# Nanobody design against a ubiquinol-cytochrome C chaperone family protein

The target is a ubiquinol-cytochrome C chaperone family protein from Chthonobacter.

Target sequence: MILNLFGKRGPDPVADLYVAITAEARRPDYFARMGVPDTVEGRFELLMLMTGLVLARLNGAGGPHQDEARRLSEAFFDDMDRTLREIGVGDPSMPKKMKKIAGAFFGRTGAYQQALGSADQAALERALRRNIYEGTGDEAFEMIRSGGSAPPVSADDVAALSVHVRRIAAALSATPAEAIVAGPFAFPAPDLPSTDQTP

Starting nanobody, numbered sequentially along the chain: QVQLQESGGGLVQPGGSLRLSCAASGSISSANFVGWYRQAPGKQREPVAISYSERIIDYAEPVKGRFTISRDNAQNKVYLQMNSLKPEDTAVYYCWLEFFLGIHESWGQGTQVTVSS

Predicted complex (target, then binder):
């Protein structure tokens, strides 16, 4: 008998779910083939999008899954706290910056859910274009913003991401909430032409 | 800034095995991702194995079932067990860490692996 002070500690499936979301948000197809800006800001916006889709699904399932949604958001905010500390944000400034990140996260999540529920397919494209491609600027990451002009936004890129986001939302809806957490959820691959590959 | 140093490369016959080790100068438990890349002569550097956590790992198709990434957070080391080696696996292998949305990343100096009779 060695060290087993409080019984077994199992894996945290919500933590594993968050890691799977971060891995998805870094897949090259979003940047190389759907034109998401490959900057810290673009990666941040994409991470918020993907985390928000899963969060909204878990909240909508209700019951014990609302606690899982809360834990998922906590994993995201813990990750952002570490990120801000790494870029030099000190303890006195952290609460205000974390409030801004929380406002951005829940604001974007609400906007995407409203657009996904709309009969107007262009609503989601407008939200994605505004938040991901044009950027709204988040003061928390201003110091790491790229200094150059953004390239022109491609309507085809926005449409491709919009189609894929709807595929993710449909896959989440079709998957039992227990399997989203326990699996964890496997994001569908983008349906993109195979000849447009960029490293 | 975490510094990385690979070891364990060398010359091995086809079908043989090697275990690469990567020593980190600081904690790897706070890294978001750890991984191994390789670069063959005249080719671009490519991912081989990426560990997003101890349980969520991606392998390049040519190495699935033959290579295994692992880490020892207590000793700040990352490993790559390479079995059933083929001449196509000949490359310089690089250890890699990523923190915080890619704001910080670290690369090792590389270790040569040569699979030849």
């Amino acid at each position: 008998m060695i060290l087993n002070l409080f019984g077994k500690r199992g894996p945290d499936p919500v933590a594993d779910l968050y890691v799977a979301i971060t891995a998805e948000a870094r897949r090259p197809d979003y940047f190389a083939r759907m034109g998401v800006p490959d900057t810290v800001e673009g990666r941040f916006e994409l991470l918020m999008l993907m985390t928000g889709l899963v969060l909204a699904r878990l909240n909508g399932a209700g019951g014990p899954h609302q606690d899982e949604a809360r834990r998922l958001s906590e994993a995201f905010f813990d990750d952002m706290d570490r990120t801000l500390r790494e870029i030099g944000v000190g303890d006195p400034s952290m609460p205000k910056k974390m409030k801004k990140i929380a406002g951005a996260f829940f604001g974007r999540t609400g906007a995407y859910q409203q657009a996904l529920g709309s009969a107007d397919q262009a609503a989601l494209e407008r939200a994605l274009r505004r938040n991901i491609y044009e950027g709204t600027g988040d003061e928390a990451f201003e110091m790491i913003r790229s200094g150059g002009s953004a390239p022109p936004v491609s309507a085809d890129d926005v449409a491709a991401l919009s189609v894929h986001v709807r595929r993710i939302a449909a896959a989440l809806s079709a998957t039992p909430a227990e399997a989203i957490v326990a699996g964890p959820f496997a994001f569908p691959a983008p349906d993109l032409p195979s000849t447009d590959q960029t490293p | 800034q975490v510094q990385l140093q690979e070891s364990g490369g060398g010359l091995v016959q086809p079908g043989g095995s090697l275990r690469l080790s990567c020593a980190a100068s600081g904690s790897i438990s706070s890294a978001n991702f750890v991984g191994w890349y390789r670069q063959a002569p005249g080719k671009q550097r490519e991912p081989v194995a990426i560990s997003y956590s101890e349980r969520i790992i991606d392998y390049a198709e040519p190495v699935k079932g033959r290579f295994t990434i692992s880490r020892d957070n207590a000793q700040n080391k990352v490993y790559l067990q390479m079995n059933s080696l083929k001449p196509e696996d000949t490359a310089v292998y690089y250890c890699w860490l990523e923190f915080f949305l890619g704001i910080h990343e670290s690369w090792g100096q590389g270790t040569q692996v040569t699979v030849s009779s």

All structures and outcomes here are computed predictions, with no laboratory measurement behind them.

## The CDR3 loop and CDR2

The first candidate changes G to F at position 102 in CDR3, and it loses on predicted affinity against the parent sequence. The glycine only grazes target R26 and R43, and with phenylalanine the nanobody has no reliable placement. The loop may need glycine's flexibility or lack room for a ring.

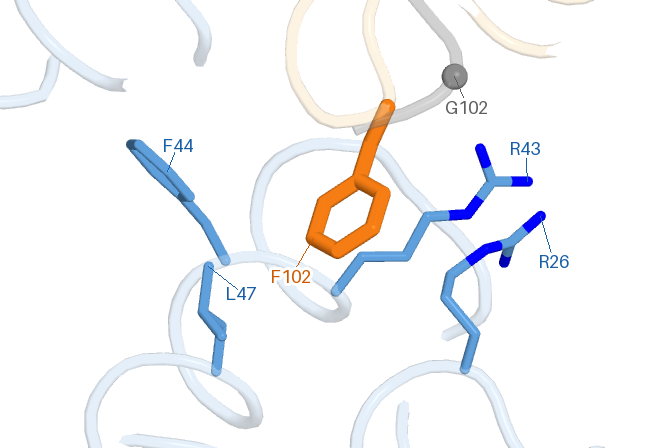
G to F at position 102 with target R26, R43, F44 and L47; close-ups show the old side chain in gray, the new one in orange and target residues in blue. Here and below, any dashes link polar atoms that lie close in one sampled model; the text goes by what most predictions agree on, which may be fewer bonds.

Modelling I to S at position 103, also in CDR3, suggests poorer binding. The isoleucine rests against target V40 and I87, while the serine candidate yields no dependable complex. A small polar side chain probably leaves this hydrophobic patch uncovered.

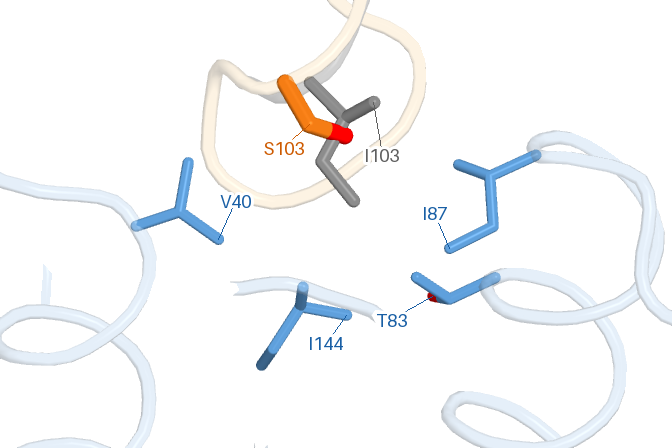
I to S at position 103, with target V40, T83, I87 and I144.

Changing F to N at CDR3 position 100 seems, in the prediction, to hurt binding. The phenylalanine lies across target R82, T83 and E86, and with asparagine the binding mode becomes uncertain. The short amide may cover too little of this helix.

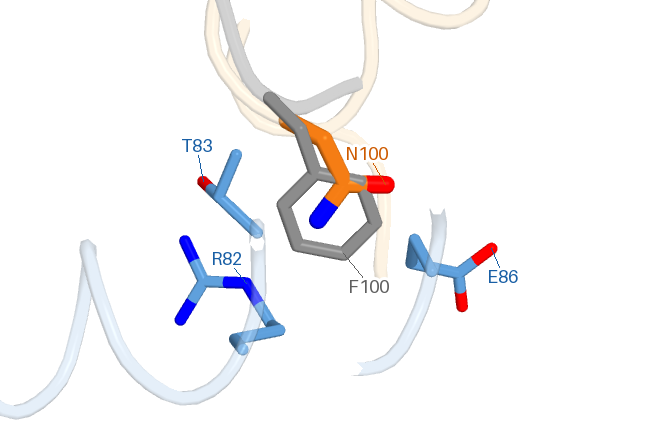
F to N at position 100, with target R82, T83 and E86.

Introducing S to L at position 53 in CDR2 is expected to lower binding. Serine sits against target V19. Leucine might seem a natural partner for valine, but the candidate cannot be placed with confidence, perhaps because the larger side chain crowds the site.

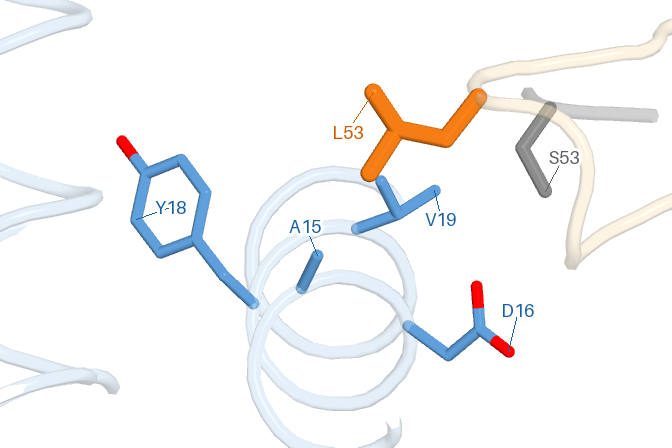
S to L at position 53, overlaid on the parent's pose, with target A15, D16, Y18 and V19.

The candidate with F to K at position 100 loses to the parent sequence on computed affinity. It gives up the ring that covers target R82, T83 and E86, and no trustworthy pose emerges. A positive charge alone is evidently not enough, despite the nearby acid.

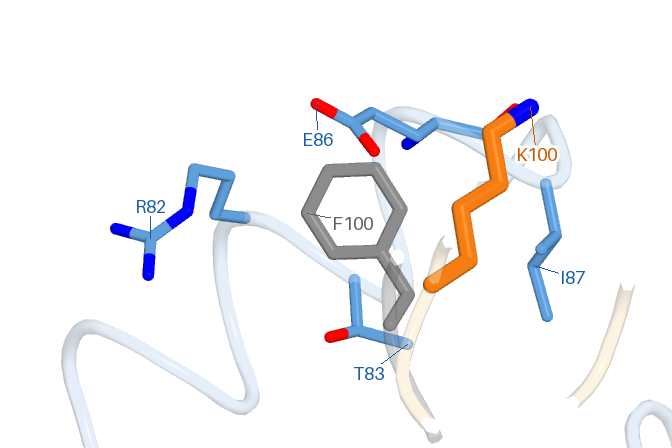
F to K at position 100, with target R82, T83, E86 and I87.

Modelling F to R at position 100 suggests better binding, and this candidate becomes the parent sequence. Arginine keeps the contact with target T83 and forms a salt bridge with D79, although it comes close to the like-charged R82. Binder L101 also picks up target V40. Arginine's flat, charged tip may combine some of a ring's packing with an ion pair, which neither lysine nor asparagine offers in the same way.

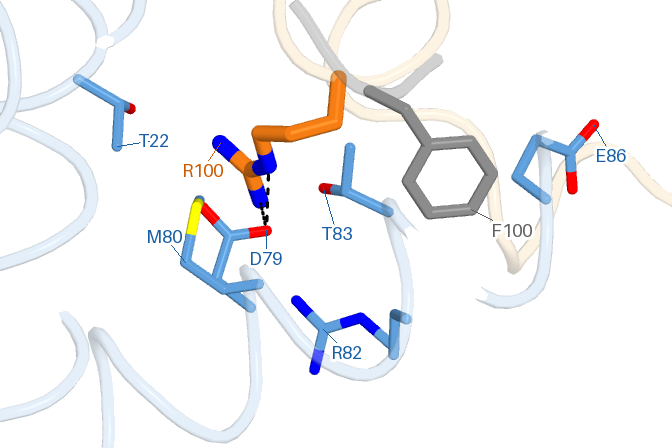
F to R at position 100, with target T22, D79, M80, R82, T83 and E86.

Changing F to N at position 99 in CDR3 appears to hurt predicted binding. The phenylalanine makes only glancing contact with target E86, yet the asparagine candidate has no convincing pose. The contacts do not explain this, though the ring may support the loop's shape.

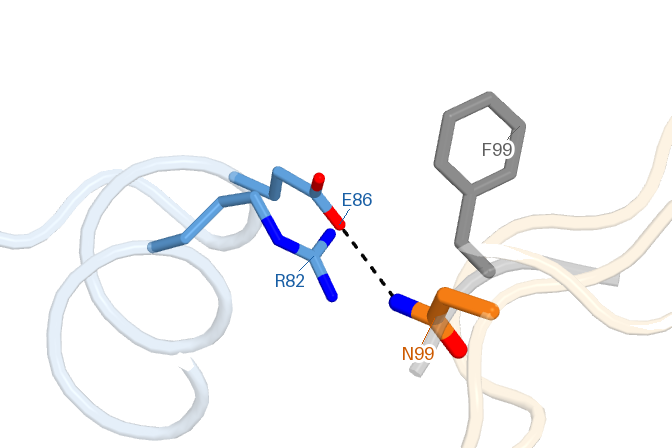
F to N at position 99, with target R82 and E86.

## CDR1 and the contacts around it

Introducing N to R at position 32 in CDR1 is predicted to raise binding greatly, and the mutation is carried forward. Asparagine hardly reaches target D79, whereas the longer, positive arginine forms a salt bridge with it. The pose also shifts: binder F33, I50 and E98 gain packing on target A23, P28 and R26, respectively. Binder S53 and I56 leave target V19, and I56 also leaves D16. The benefit may come from this repositioning as well as the ion pair.

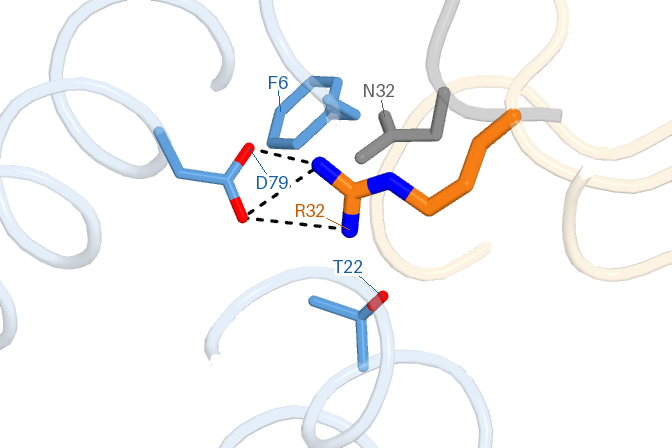
N to R at position 32, with target F6, T22 and D79.

The candidate with H to S at CDR3 position 104 roughly ties on predicted affinity, so the parent sequence stays. Histidine only brushes target E86 in this pose, and serine donates a hydrogen bond to it. Such a bond at the edge of an interface may gain little over one to water.

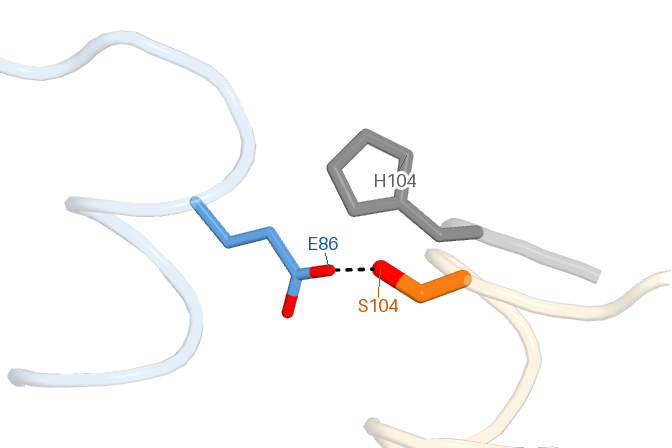
H to S at position 104, with target E86.

Modelling F to W at position 33 in CDR1 suggests much poorer binding. Phenylalanine fits against target T22, A23 and R26, while tryptophan keeps only T22 and R26 and the pose moves. Binder I50, I56 and E98 lose their packing on target P28, A20 and R26. New contacts from binder Q44, S53 and R55 to target P199, V19 and P11 apparently do not compensate. The larger ring seems to push the nanobody out of position.

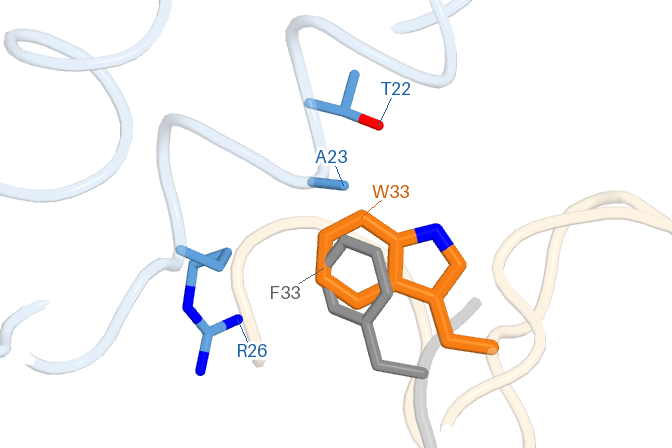
F to W at position 33, with target T22, A23 and R26.

## CDR3 and CDR2 along the target helices

Changing L to W at CDR3 position 101 seems not to matter much for predicted binding, and the mutation is not kept. Leucine touches target F44 and M80 and makes a backbone hydrogen bond to R43. Tryptophan spreads over target T22, A25, R26, R43, F44 and L47, but lacks that bond and the M80 contact. The gains and losses may cancel.

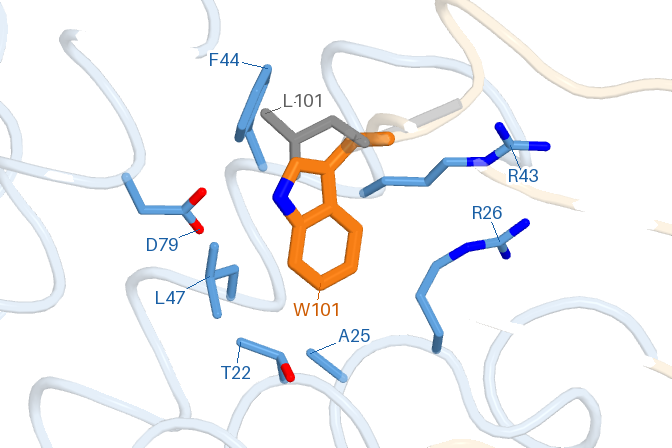
L to W at position 101, with target T22, A25, R26, R43, F44, L47 and D79.

Introducing Y to W at position 52 in CDR2 is expected to lower binding sharply. Tyrosine contacts target A23, R26 and R27, and tryptophan loses R27. Binder F33 also loses its packing on target T22, A23 and R26, while binder I56 regains V19. The bulkier ring probably dislodges its aromatic neighbour.

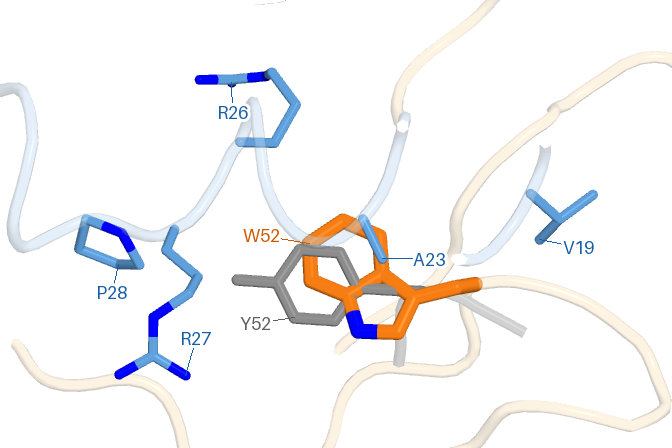
Y to W at position 52, with target V19, A23, R26, R27 and P28.

The candidate with R to E at position 100 loses heavily on computed affinity. In the parent sequence, arginine now bridges both target D79 and E86 and lies along R82, T83 and E86. Glutamate pairs with R82 and still touches E86, but it brings a negative charge near D79, and the pose shifts. Trading two salt bridges for one, with less packing, likely explains the loss.

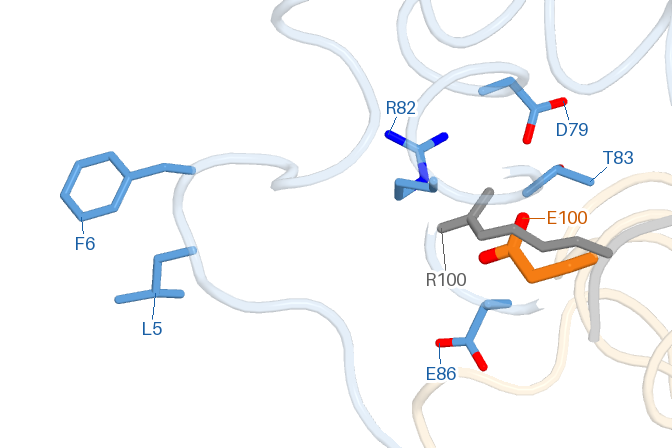
R to E at position 100, with target L5, F6, D79, R82, T83 and E86.

Modelling L to Y at position 101 suggests better binding, making this candidate the parent sequence. Where leucine touches target F44 and M80, tyrosine covers T22, A25, R26, R43, F44 and L47 and hydrogen bonds to the backbone of A25 and R43. Binder H104 gains a hydrogen bond to target E86, while binder I103 loses I87. Tryptophan covers the same residues with no predicted gain, so tyrosine's hydrogen bonds probably make the difference.

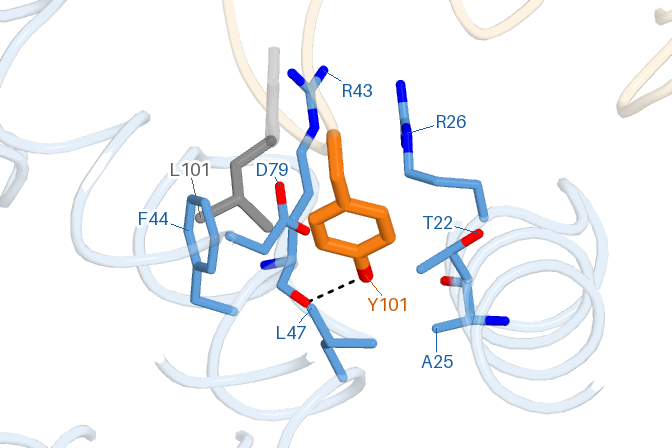
L to Y at position 101, with target T22, A25, R26, R43, F44, L47 and D79.

## CDR3 around target V40, R43 and R26

Changing I to D at position 103 seems to hurt predicted binding severely. Isoleucine now sits against target V40 and T83, and the aspartate candidate finds no dependable placement. As with serine, the likely cause is lost hydrophobic contact, here with the added cost of shielding a charge from water.

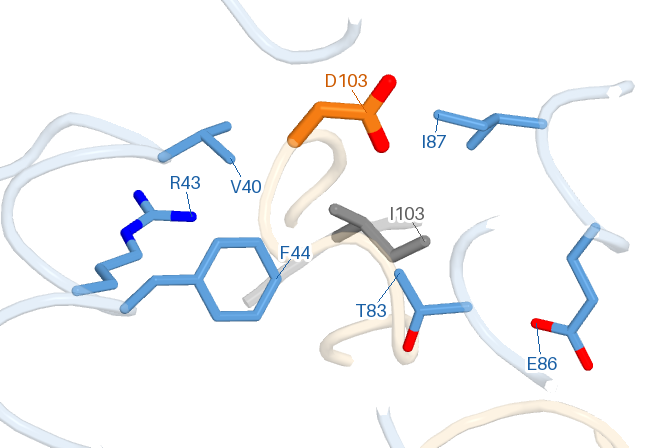
I to D at position 103, with target V40, R43, F44, T83, E86 and I87.

Introducing G to P at position 102 is predicted to lower binding greatly. The glycine now makes a backbone hydrogen bond to target R43, and with proline the complex is uncertain. Proline restricts the backbone and has no amide hydrogen to donate. Together with the phenylalanine result, this suggests a tight turn suited to glycine.

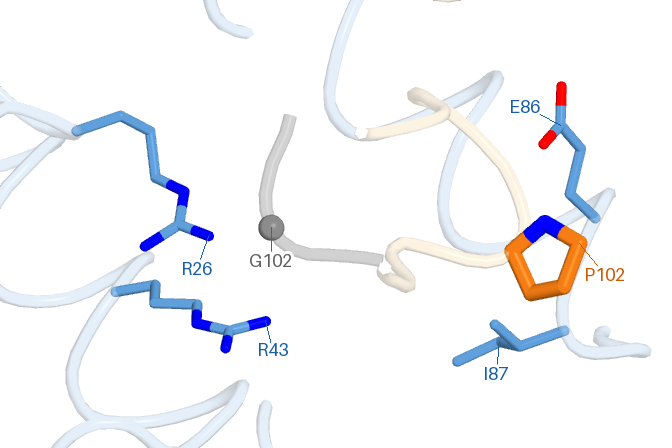
G to P at position 102, overlaid on the parent's pose, with target R26, R43, E86 and I87.

The candidate with E to Q at CDR3 position 98 loses by a wide margin on predicted affinity. Glutamate lies against target R26 and forms a salt bridge with it, whereas glutamine keeps only a hydrogen bond. The two side chains are nearly the same size, so the negative charge appears to be what counts.

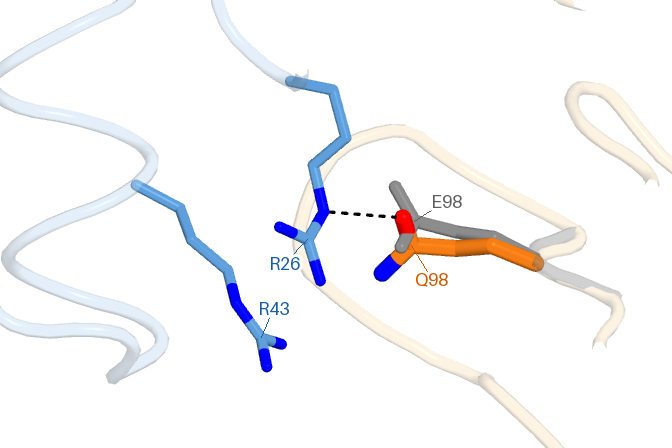
E to Q at position 98, with target R26 and R43.

Modelling Y to I at position 101 suggests poorer binding, and tyrosine stays. Isoleucine keeps target R26, F44 and L47, but gives up T22, A25, R43 and both hydrogen bonds to the target backbone. Binder G102 and H104 also lose their bonds to target R43 and E86, although binder I103 regains I87. Hydrophobic packing alone seems unable to anchor the loop as well.

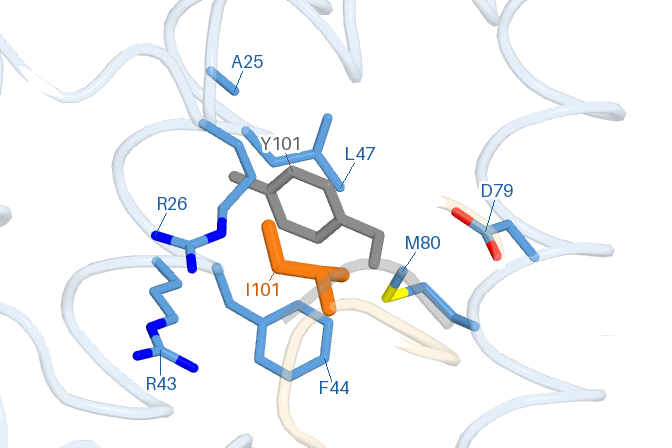
Y to I at position 101, with target A25, R26, R43, F44, L47, D79 and M80.

## What the target wants from a binder

The best design carries N to R at position 32, F to R at position 100 and L to Y at position 101. It is predicted to bind far better than the starting nanobody, with a confidently modelled interface.

Final sequence: QVQLQESGGGLVQPGGSLRLSCAASGSISSARFVGWYRQAPGKQREPVAISYSERIIDYAEPVKGRFTISRDNAQNKVYLQMNSLKPEDTAVYYCWLEFRYGIHESWGQGTQVTVSS

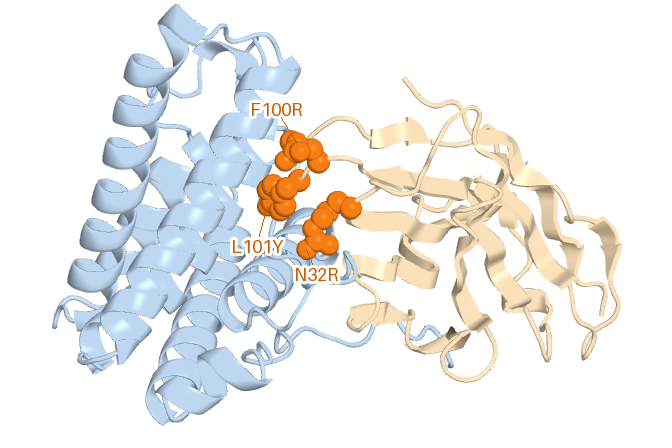
The whole final complex, with the target in pale blue, the binder in pale orange and side chains that differ from the start as orange spheres.

The predictions favor matching two oppositely charged regions of the target. Its acidic D79 and E86 suit arginine at binder position 100, where lysine, asparagine and glutamate all fare poorly. Arginine is also favored at binder position 32, although its bridge to D79 is not among the final contacts, so its lasting role is uncertain. The target's basic R26 calls for a negative charge at binder position 98. Further salt bridges, none tested by mutation, join binder E105 to target R26 and R43, binder D58 to target R27, and binder R55 to target D16.

The pocket lined by target T22, A25, R26, R43, F44 and L47 favors tyrosine at binder position 101, a ring that can also hydrogen bond to the backbone. Beside it, the predictions prefer glycine at 102, hydrophobic isoleucine at 103 against target V40 and T83, and phenylalanine at 99. Binder F33 and Y52 suit the surface around target A23 and R26 at their present size, while position 104 accepts histidine or serine.

The predictions argue against tryptophan at binder positions 33 and 52, leucine at 53, asparagine at 99, bulk or rigidity at 102, small polar or acidic side chains at 103, and removing the charge at 98.